Mutational Analysis of a Nanobody Against a Bacterial Zinc Ribbon Protein

Target, a putative zinc ribbon domain-containing protein: MDTKICQSCAMPMEDVSLMGTNLDGSKNEDYCTYCFQKGEFTSEVTMEEMIEICVPHMVQGGMEESEARKYISNILPTLKAWKDK

Starting nanobody: QVQLVESGGGLVQAGGSLTLSCVASGRTSSIGAMGWFRQAPGKEREFVAAIIWKNGITNYADSVKGRFTISRDDAKNTVYLQMNSLKPEETAVYYCAAMYSWLGWDNEDFYYYWGQGTQVTVSS

The two are predicted to dock like this:
């Protein structure tokens, strides 16, 4: 199975516990639990702010900061939360 | 462009109670979670409690569970820390902090905005 990525923050959702929740408590397959709970986003951030959320986590995972920043800056505009914006 | 101002610190006897407040201003809609951290003299700053801004789900350090309560008033953009049964080792500067998400909300490295801190002193 292909791992789904959060359409807001690009985090891999490797198991169901990382998936966000709809208003009725069912799992949301588009957005992760950190971005989407009970049918709504957990915060109203710009794409630039989302980059600042993501980069530190990618660096903690072993990626060099400039590589992390380049990667996330390229992928966010393609995601559902950000495209057409 | 979020500003945080703590208040409510002071001197209290062991076993006593104290309520801290933190008022957020500026671009507060960007806040995903708010937390409290504390730093005792000569020690590293440590996590105390956090709350997801929109839904009120909370997280506590093991050392304070059952004694401390974090809560929020979104109309006032304010987070509270109710501290009960205080111990002398909880003497510290308490900091309010805010982050855009809640991933890693027990880790100070993911908090972007910080208050100036408020001193809490618990006498034996």
């Amino acid at each position: 199975m292909d791992t789904k990525i959060c359409q807001s923050c690009a985090m891999p959702m490797e198991d169901v516990s990382l998936m966000g929740t709809n208003l009725d408590g069912s799992k949301n397959e588009d957005y992760c639990t950190y971005c989407f709970q009970k049918g709504e986003f957990t915060s109203e951030v710009t794409m630039e702010e989302m980059i600042e959320i993501c980069v530190p986590h990618m660096v903690q995972g072993g990626m060099e900061e400039s590589e992390a920043r380049k990667y996330i800056s390229n992928i966010l505009p393609t995601l559902k939360a950000w495209k057409d914006k | 462009q979020v500003q945080l101002v703590e208040s409510g610190g002071g001197l209290v006897q062991a076993g006593g109670s104290l309520t801290l407040s933190c008022v957020a201003s500026g671009r507060t809609s960007s806040i995903g979670a708010m937390g409290w951290f504390r730093q005792a003299p000569g020690k590293e700053r440590e996590f105390v409690a956090a709350i997801i801004w929109k839904n009120g789900i909370t997280n506590y350090a093991d050392s304070v569970k059952g004694r401390f309560t974090i809560s929020r008033d979104d109309a006032k953009n304010t987070v509270y820390l109710q501290m009960n049964s205080l111990k002398p080792e909880e003497t510290a500067v308490y900091y309010c902090a805010a982050m855009y998400s809640w991933l890693g909300w027990d880790n100070e490295d993911f908090y972007y905005y910080w208050g100036q801190g408020t001193q809490v002193t618990v006498s034996s």

The site comprised helical target residues, including Glu49, Ile53, Pro56, His57 and Gln60, and loop residues, including Thr33, Tyr34, Gln37 and the stretch from Glu40 to Thr46. All three nanobody CDRs reached it. Numbering is sequential along each chain and follows no antibody scheme.

All structures and binding effects were computed, not measured. Each design was compared with its parent, the best design up to that point. Mutations always refer to the nanobody.

1. Carrying W102S/Y112W, the nanobody was predicted to attach less firmly. In the parent's CDR3, Trp102 lay against target Thr33, Tyr34 and Gln37 and hydrogen-bonded to the Thr33 backbone, while Tyr112 touched target Glu52 and bonded to its backbone. The mutant could not be placed reliably. Losing the broad indole ring was a plausible cause, but either mutation could have been responsible. Neither was kept.

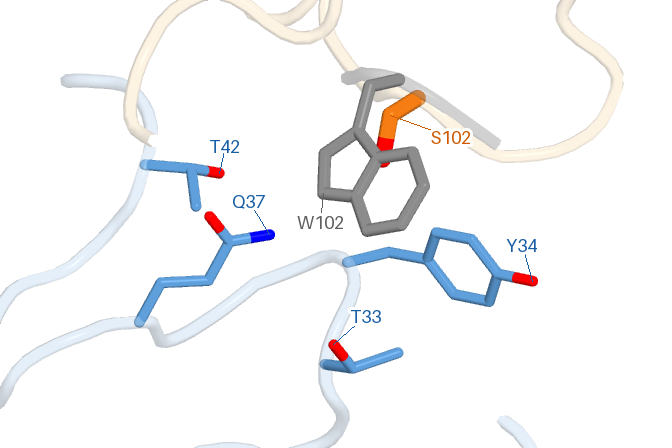
W102S near target Thr33, Tyr34, Gln37 and Thr42, with the old side chain gray, the new one orange and target residues blue. Each close-up shows one of several predicted models, with close polar atoms joined by dashes; the discussion ignores those that don't recur across predictions.

2. For I57S/Y100V, the prediction was a probable loss in affinity. Ile57 of CDR2 had only grazed target Gln37, whereas Tyr100 of CDR3 rested on target Val45, Glu49 and Ile53 and made a backbone hydrogen bond to Ser43. No dependable binding mode emerged. Suspicion fell on the more extensively engaged position 100, although the effects could not be separated. The parent stood.

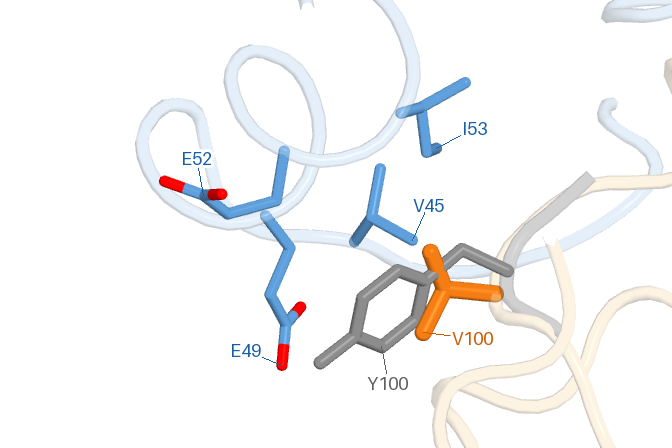
Y100V, laid onto the earlier design's pose, near target Val45, Glu49, Glu52 and Ile53.

3. Judged against the parent, Y100H conferred improved predicted binding. Histidine retained the backbone bond to target Ser43 and the packing against Val45, Glu49 and Ile53. Since the partners were unchanged, any explanation was an inference: a smaller, polar ring may have better suited a surface that mixes aliphatic side chains with a carboxylate. This design became the parent.

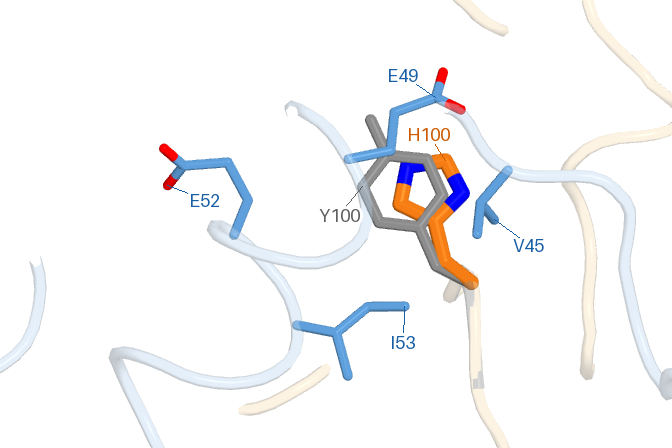
Y100H near target Val45, Glu49, Glu52 and Ile53.

4. L103Q amounted to an upgrade in modelled binding. Leucine and glutamine at this CDR3 position both lay against target Tyr34 and His57. An amide may be a better neighbor for these polar aromatic residues, though no new hydrogen bond appeared to support that idea. The mutation was carried forward with Y100H.

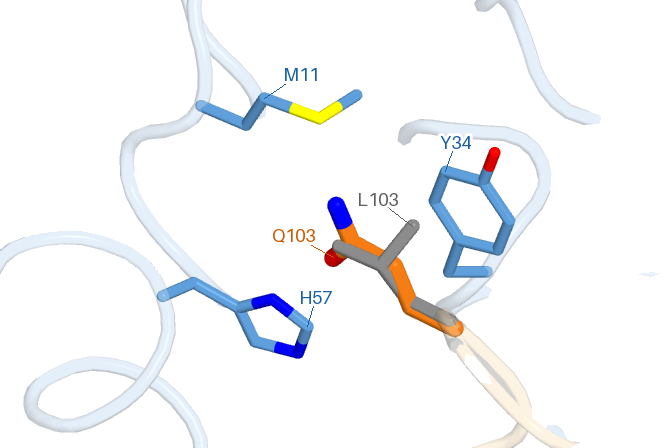
L103Q near target Met11, Tyr34 and His57.

5. Engineered into the parent, S29K left predicted binding about the same. Like serine, lysine at this CDR1 position touched target Glu44 and shared a backbone-to-backbone hydrogen bond with it. The added positive charge formed no salt bridge, and elsewhere nanobody Lys54 lost its bond to the target's Phe41 backbone. The parent was retained.

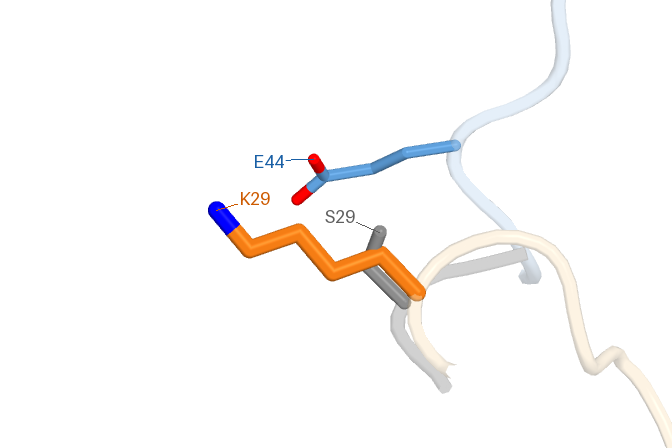
S29K beside target Glu44.

6. With I52M, the nanobody was expected to attach with about equal firmness. Ile52 of CDR2 had no persistent contact with the target, while the longer, flexible methionine reached target Thr42. The extra contact apparently added little, and the mutation was not adopted.

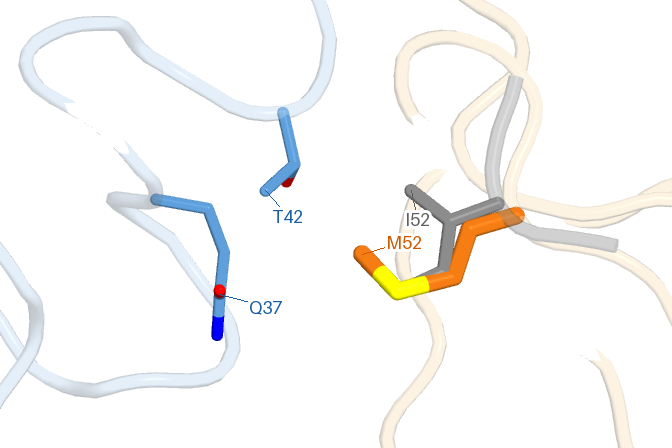
I52M near target Gln37 and Thr42.

7. The computed verdict on N55Y was a probable loss in affinity. In this parent, Asn55 of CDR2 only brushed target Gln37. Tyrosine packed against that residue and hydrogen-bonded to its backbone, so the contacts alone did not explain the decline. Accommodating the large ring may have carried a cost of its own. Asparagine stayed.

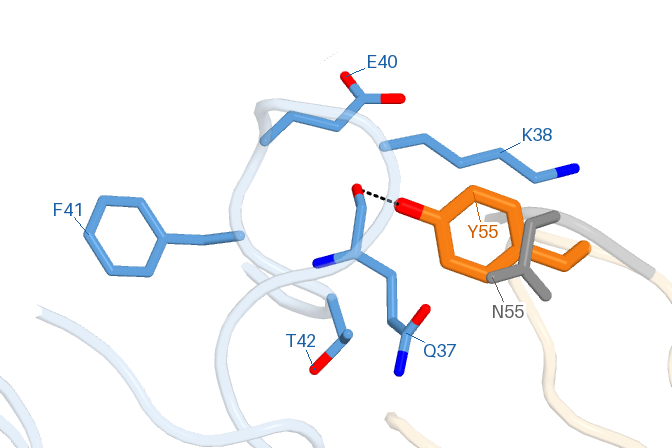
N55Y near target Gln37, Lys38, Glu40, Phe41 and Thr42.

8. Relative to the parent, R27K diminished predicted binding. Arg27 of CDR1 formed both a salt bridge with target Glu49 and a hydrogen bond to the Glu44 backbone. Lysine preserved only the salt bridge. Charge alone therefore seemed insufficient, probably because arginine's branched guanidinium group can serve two partners more readily than a single amino group. Arginine was retained.

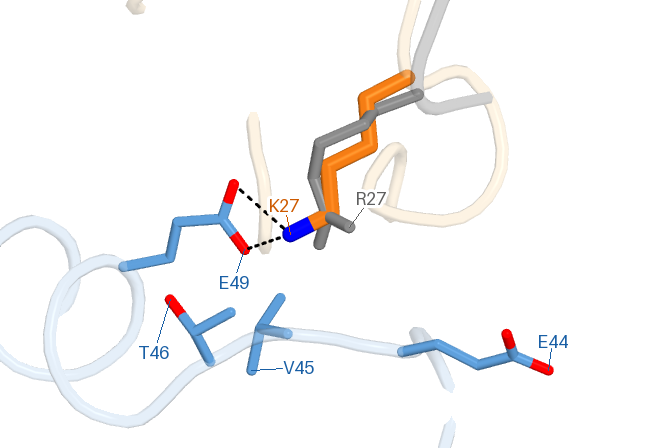
R27K near target Glu44, Val45, Thr46 and Glu49.

9. S30L was a large downgrade in modelled binding. Ser30 of CDR1 sat at the edge of contact with target Ser43, Glu44, Val45 and Glu49, and with leucine there the complex had no well-defined arrangement. A small residue close to several neighbors may have little room to grow, however light its contacts. The mutation was discarded.

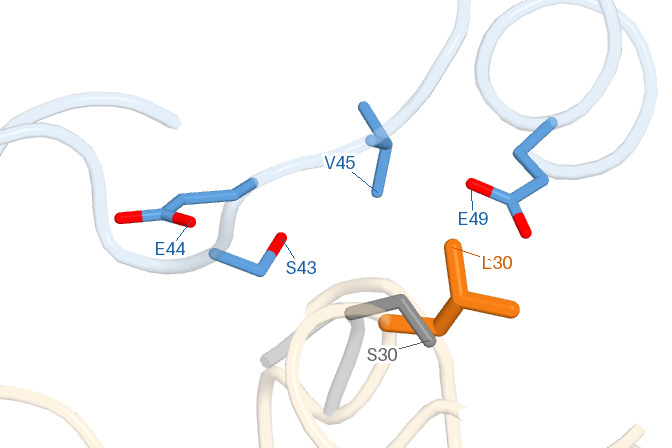
S30L, laid onto the earlier design's pose, near target Ser43, Glu44, Val45 and Glu49.

10. Introduced into the parent, S29A preserved predicted binding. Alanine maintained the contact and main-chain hydrogen bond with target Glu44, as serine and lysine had. This position thus appeared to work mainly through its backbone. The parent was unchanged.

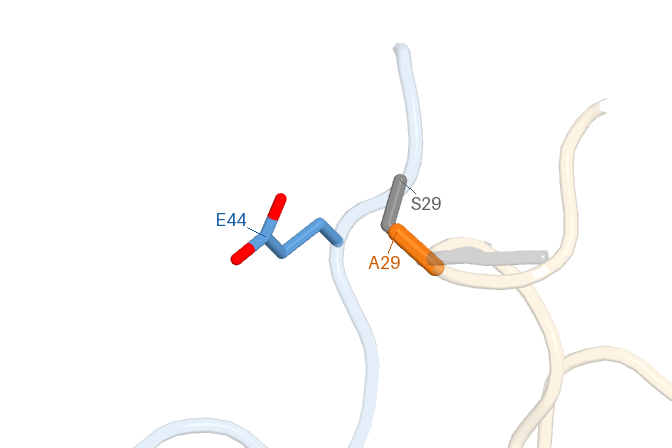
S29A beside target Glu44.

11. Carrying S29K/Y112L, the nanobody was predicted to attach more firmly. Lys29 again kept the existing interactions with target Glu44, while Leu112 gave up tyrosine's packing and backbone hydrogen bond at target Glu52 and made no lasting contact. Because S29K alone had been neutral in the same parent, the gain pointed to Y112L or to the combination. The contacts did not reveal why. Both mutations entered the new parent.

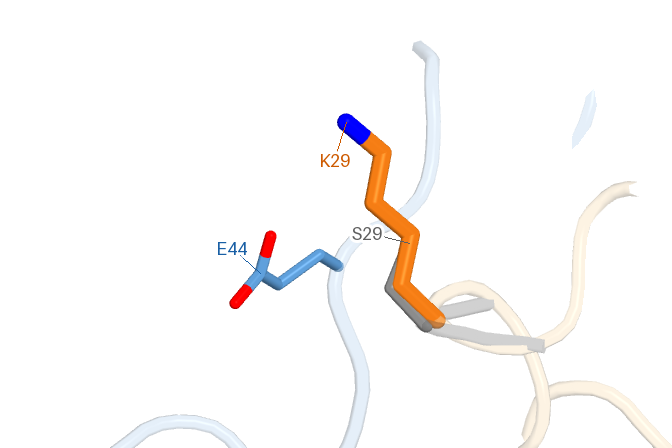
S29K, one of the two mutations, beside target Glu44.

12. F110Y probably made no real difference to predicted affinity. Phe110 of CDR3 covered Pro56, His57 and Gln60 on the target helix. Tyrosine held the first two but lost Gln60, and its hydroxyl gained no hydrogen bond to the target. The shared aromatic ring seemed to supply what mattered. Phenylalanine remained.

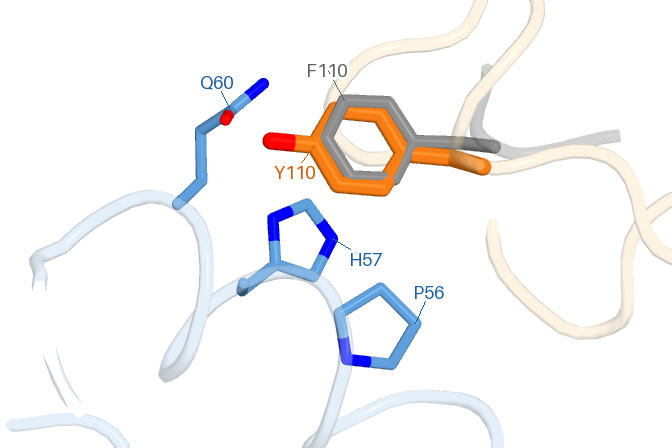
F110Y near target Pro56, His57 and Gln60.

13. Judged against the parent, H100I greatly diminished predicted binding. Histidine had bonded through its backbone to target Ser43 and nestled against Val45, Glu49 and Ile53, whereas the isoleucine variant found no reliable position on the target. As with the earlier valine, a nonpolar, beta-branched side chain may have been a poor substitute for a flat, polar ring. Histidine was kept.

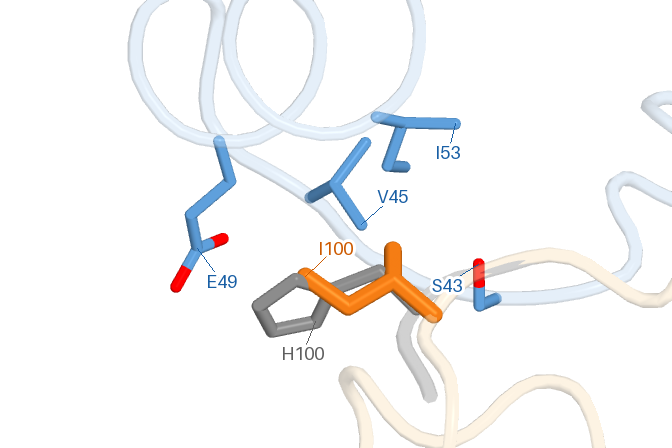
H100I near target Ser43, Val45, Glu49 and Ile53.

14. S101A/F110I represented a large downgrade in computed binding. In the parent's CDR3, Ser101 touched target Ile53, and Phe110 lay across Pro56, His57 and Gln60. The mutant's placement was too uncertain to assign contacts. Removal of the serine hydroxyl, the aromatic ring or both could have been responsible, and neither mutation was carried forward.

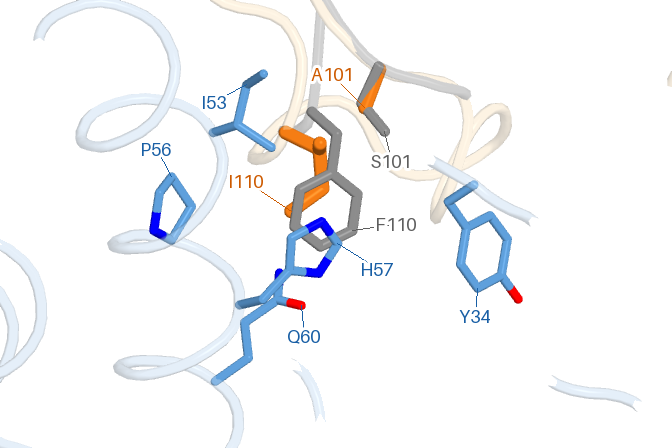
S101A/F110I near target Tyr34, Ile53, Pro56, His57 and Gln60.

15. Engineered into the parent, H100F greatly loosened predicted binding. Phenylalanine reproduced histidine's backbone bond to target Ser43 and its packing on Val45, Glu49 and Ile53, so no missing contact accounted for the result. A ring alone was evidently not enough. Histidine and tyrosine both carry polar atoms, which may be favorable beside Glu49. The parent stood.

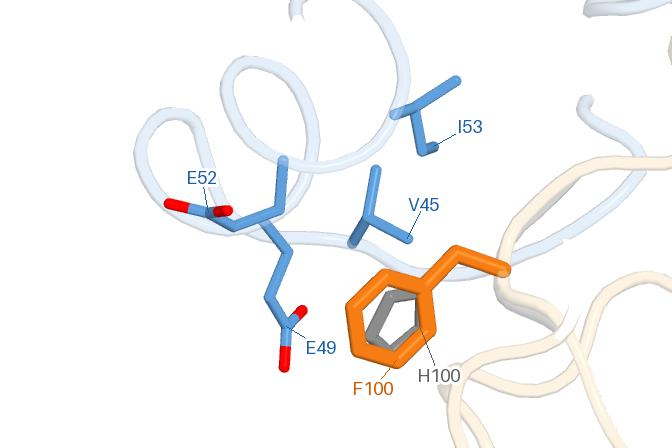
H100F near target Val45, Glu49, Glu52 and Ile53.

16. With F110S, the nanobody was expected to attach less firmly. The short serine made no sustained contact where phenylalanine had spanned target Pro56, His57 and Gln60. Together with the tolerance of tyrosine, this suggested that the helix surface favored a broad side chain. Phenylalanine was retained.

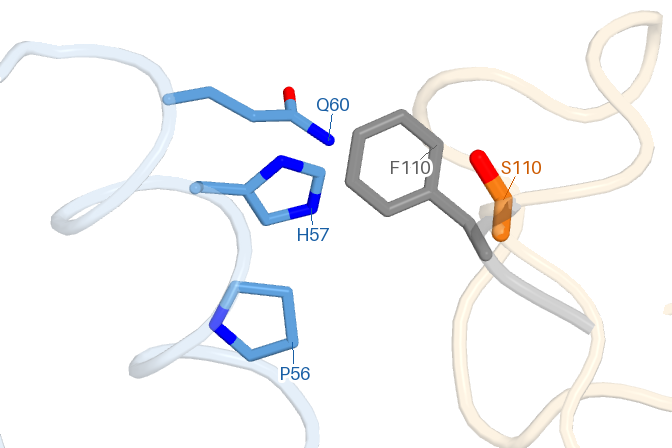
F110S near target Pro56, His57 and Gln60.

The best design overall was design 11, which carried S29K/Y100H/L103Q/Y112L. Its predicted binding was far better than that of the starting nanobody, and its interface was modelled with moderate confidence.

Final nanobody: QVQLVESGGGLVQAGGSLTLSCVASGRTKSIGAMGWFRQAPGKEREFVAAIIWKNGITNYADSVKGRFTISRDDAKNTVYLQMNSLKPEETAVYYCAAMHSWQGWDNEDFYLYWGQGTQVTVSS

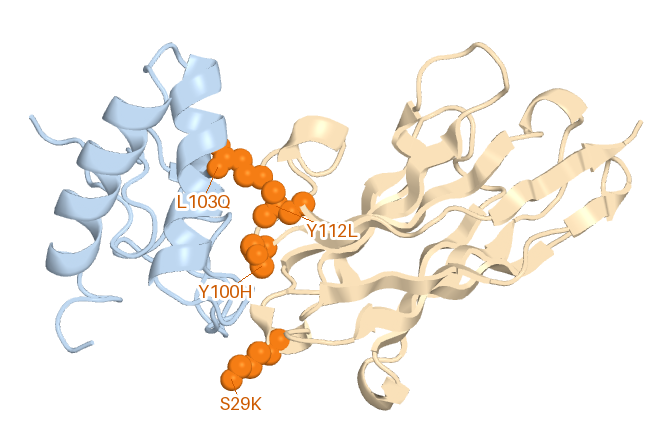
The whole final complex, with the target pale blue, the nanobody pale orange and side chains that differ from the start as orange spheres.

For this target, the predictions favored a compact, polar ring at nanobody position 100, with histidine the best tried against target Val45, Glu49 and Ile53. They also favored arginine at 27 to link target Glu49 with the Glu44 backbone, glutamine over leucine at 103 beside target Tyr34 and His57, and an aromatic ring at 110 over target Pro56 and His57. Nanobody Trp102, which spanned target Thr33, Tyr34, Gln37 and Thr42 in the final model, appeared worth preserving, as did Ser101, though neither was mutated alone. Nanobody positions 29 and 52 tolerated the substitutions tried, and leucine at 112 was favored alongside Lys29 despite making no lasting contact.

The predictions argued against purely hydrophobic residues at nanobody position 100, added bulk at 30 or 55, lysine at 27 and a small side chain at 110. Additional contacts did not in themselves improve predicted binding, which seemed to depend more on matching each side chain's size and polarity to its surroundings.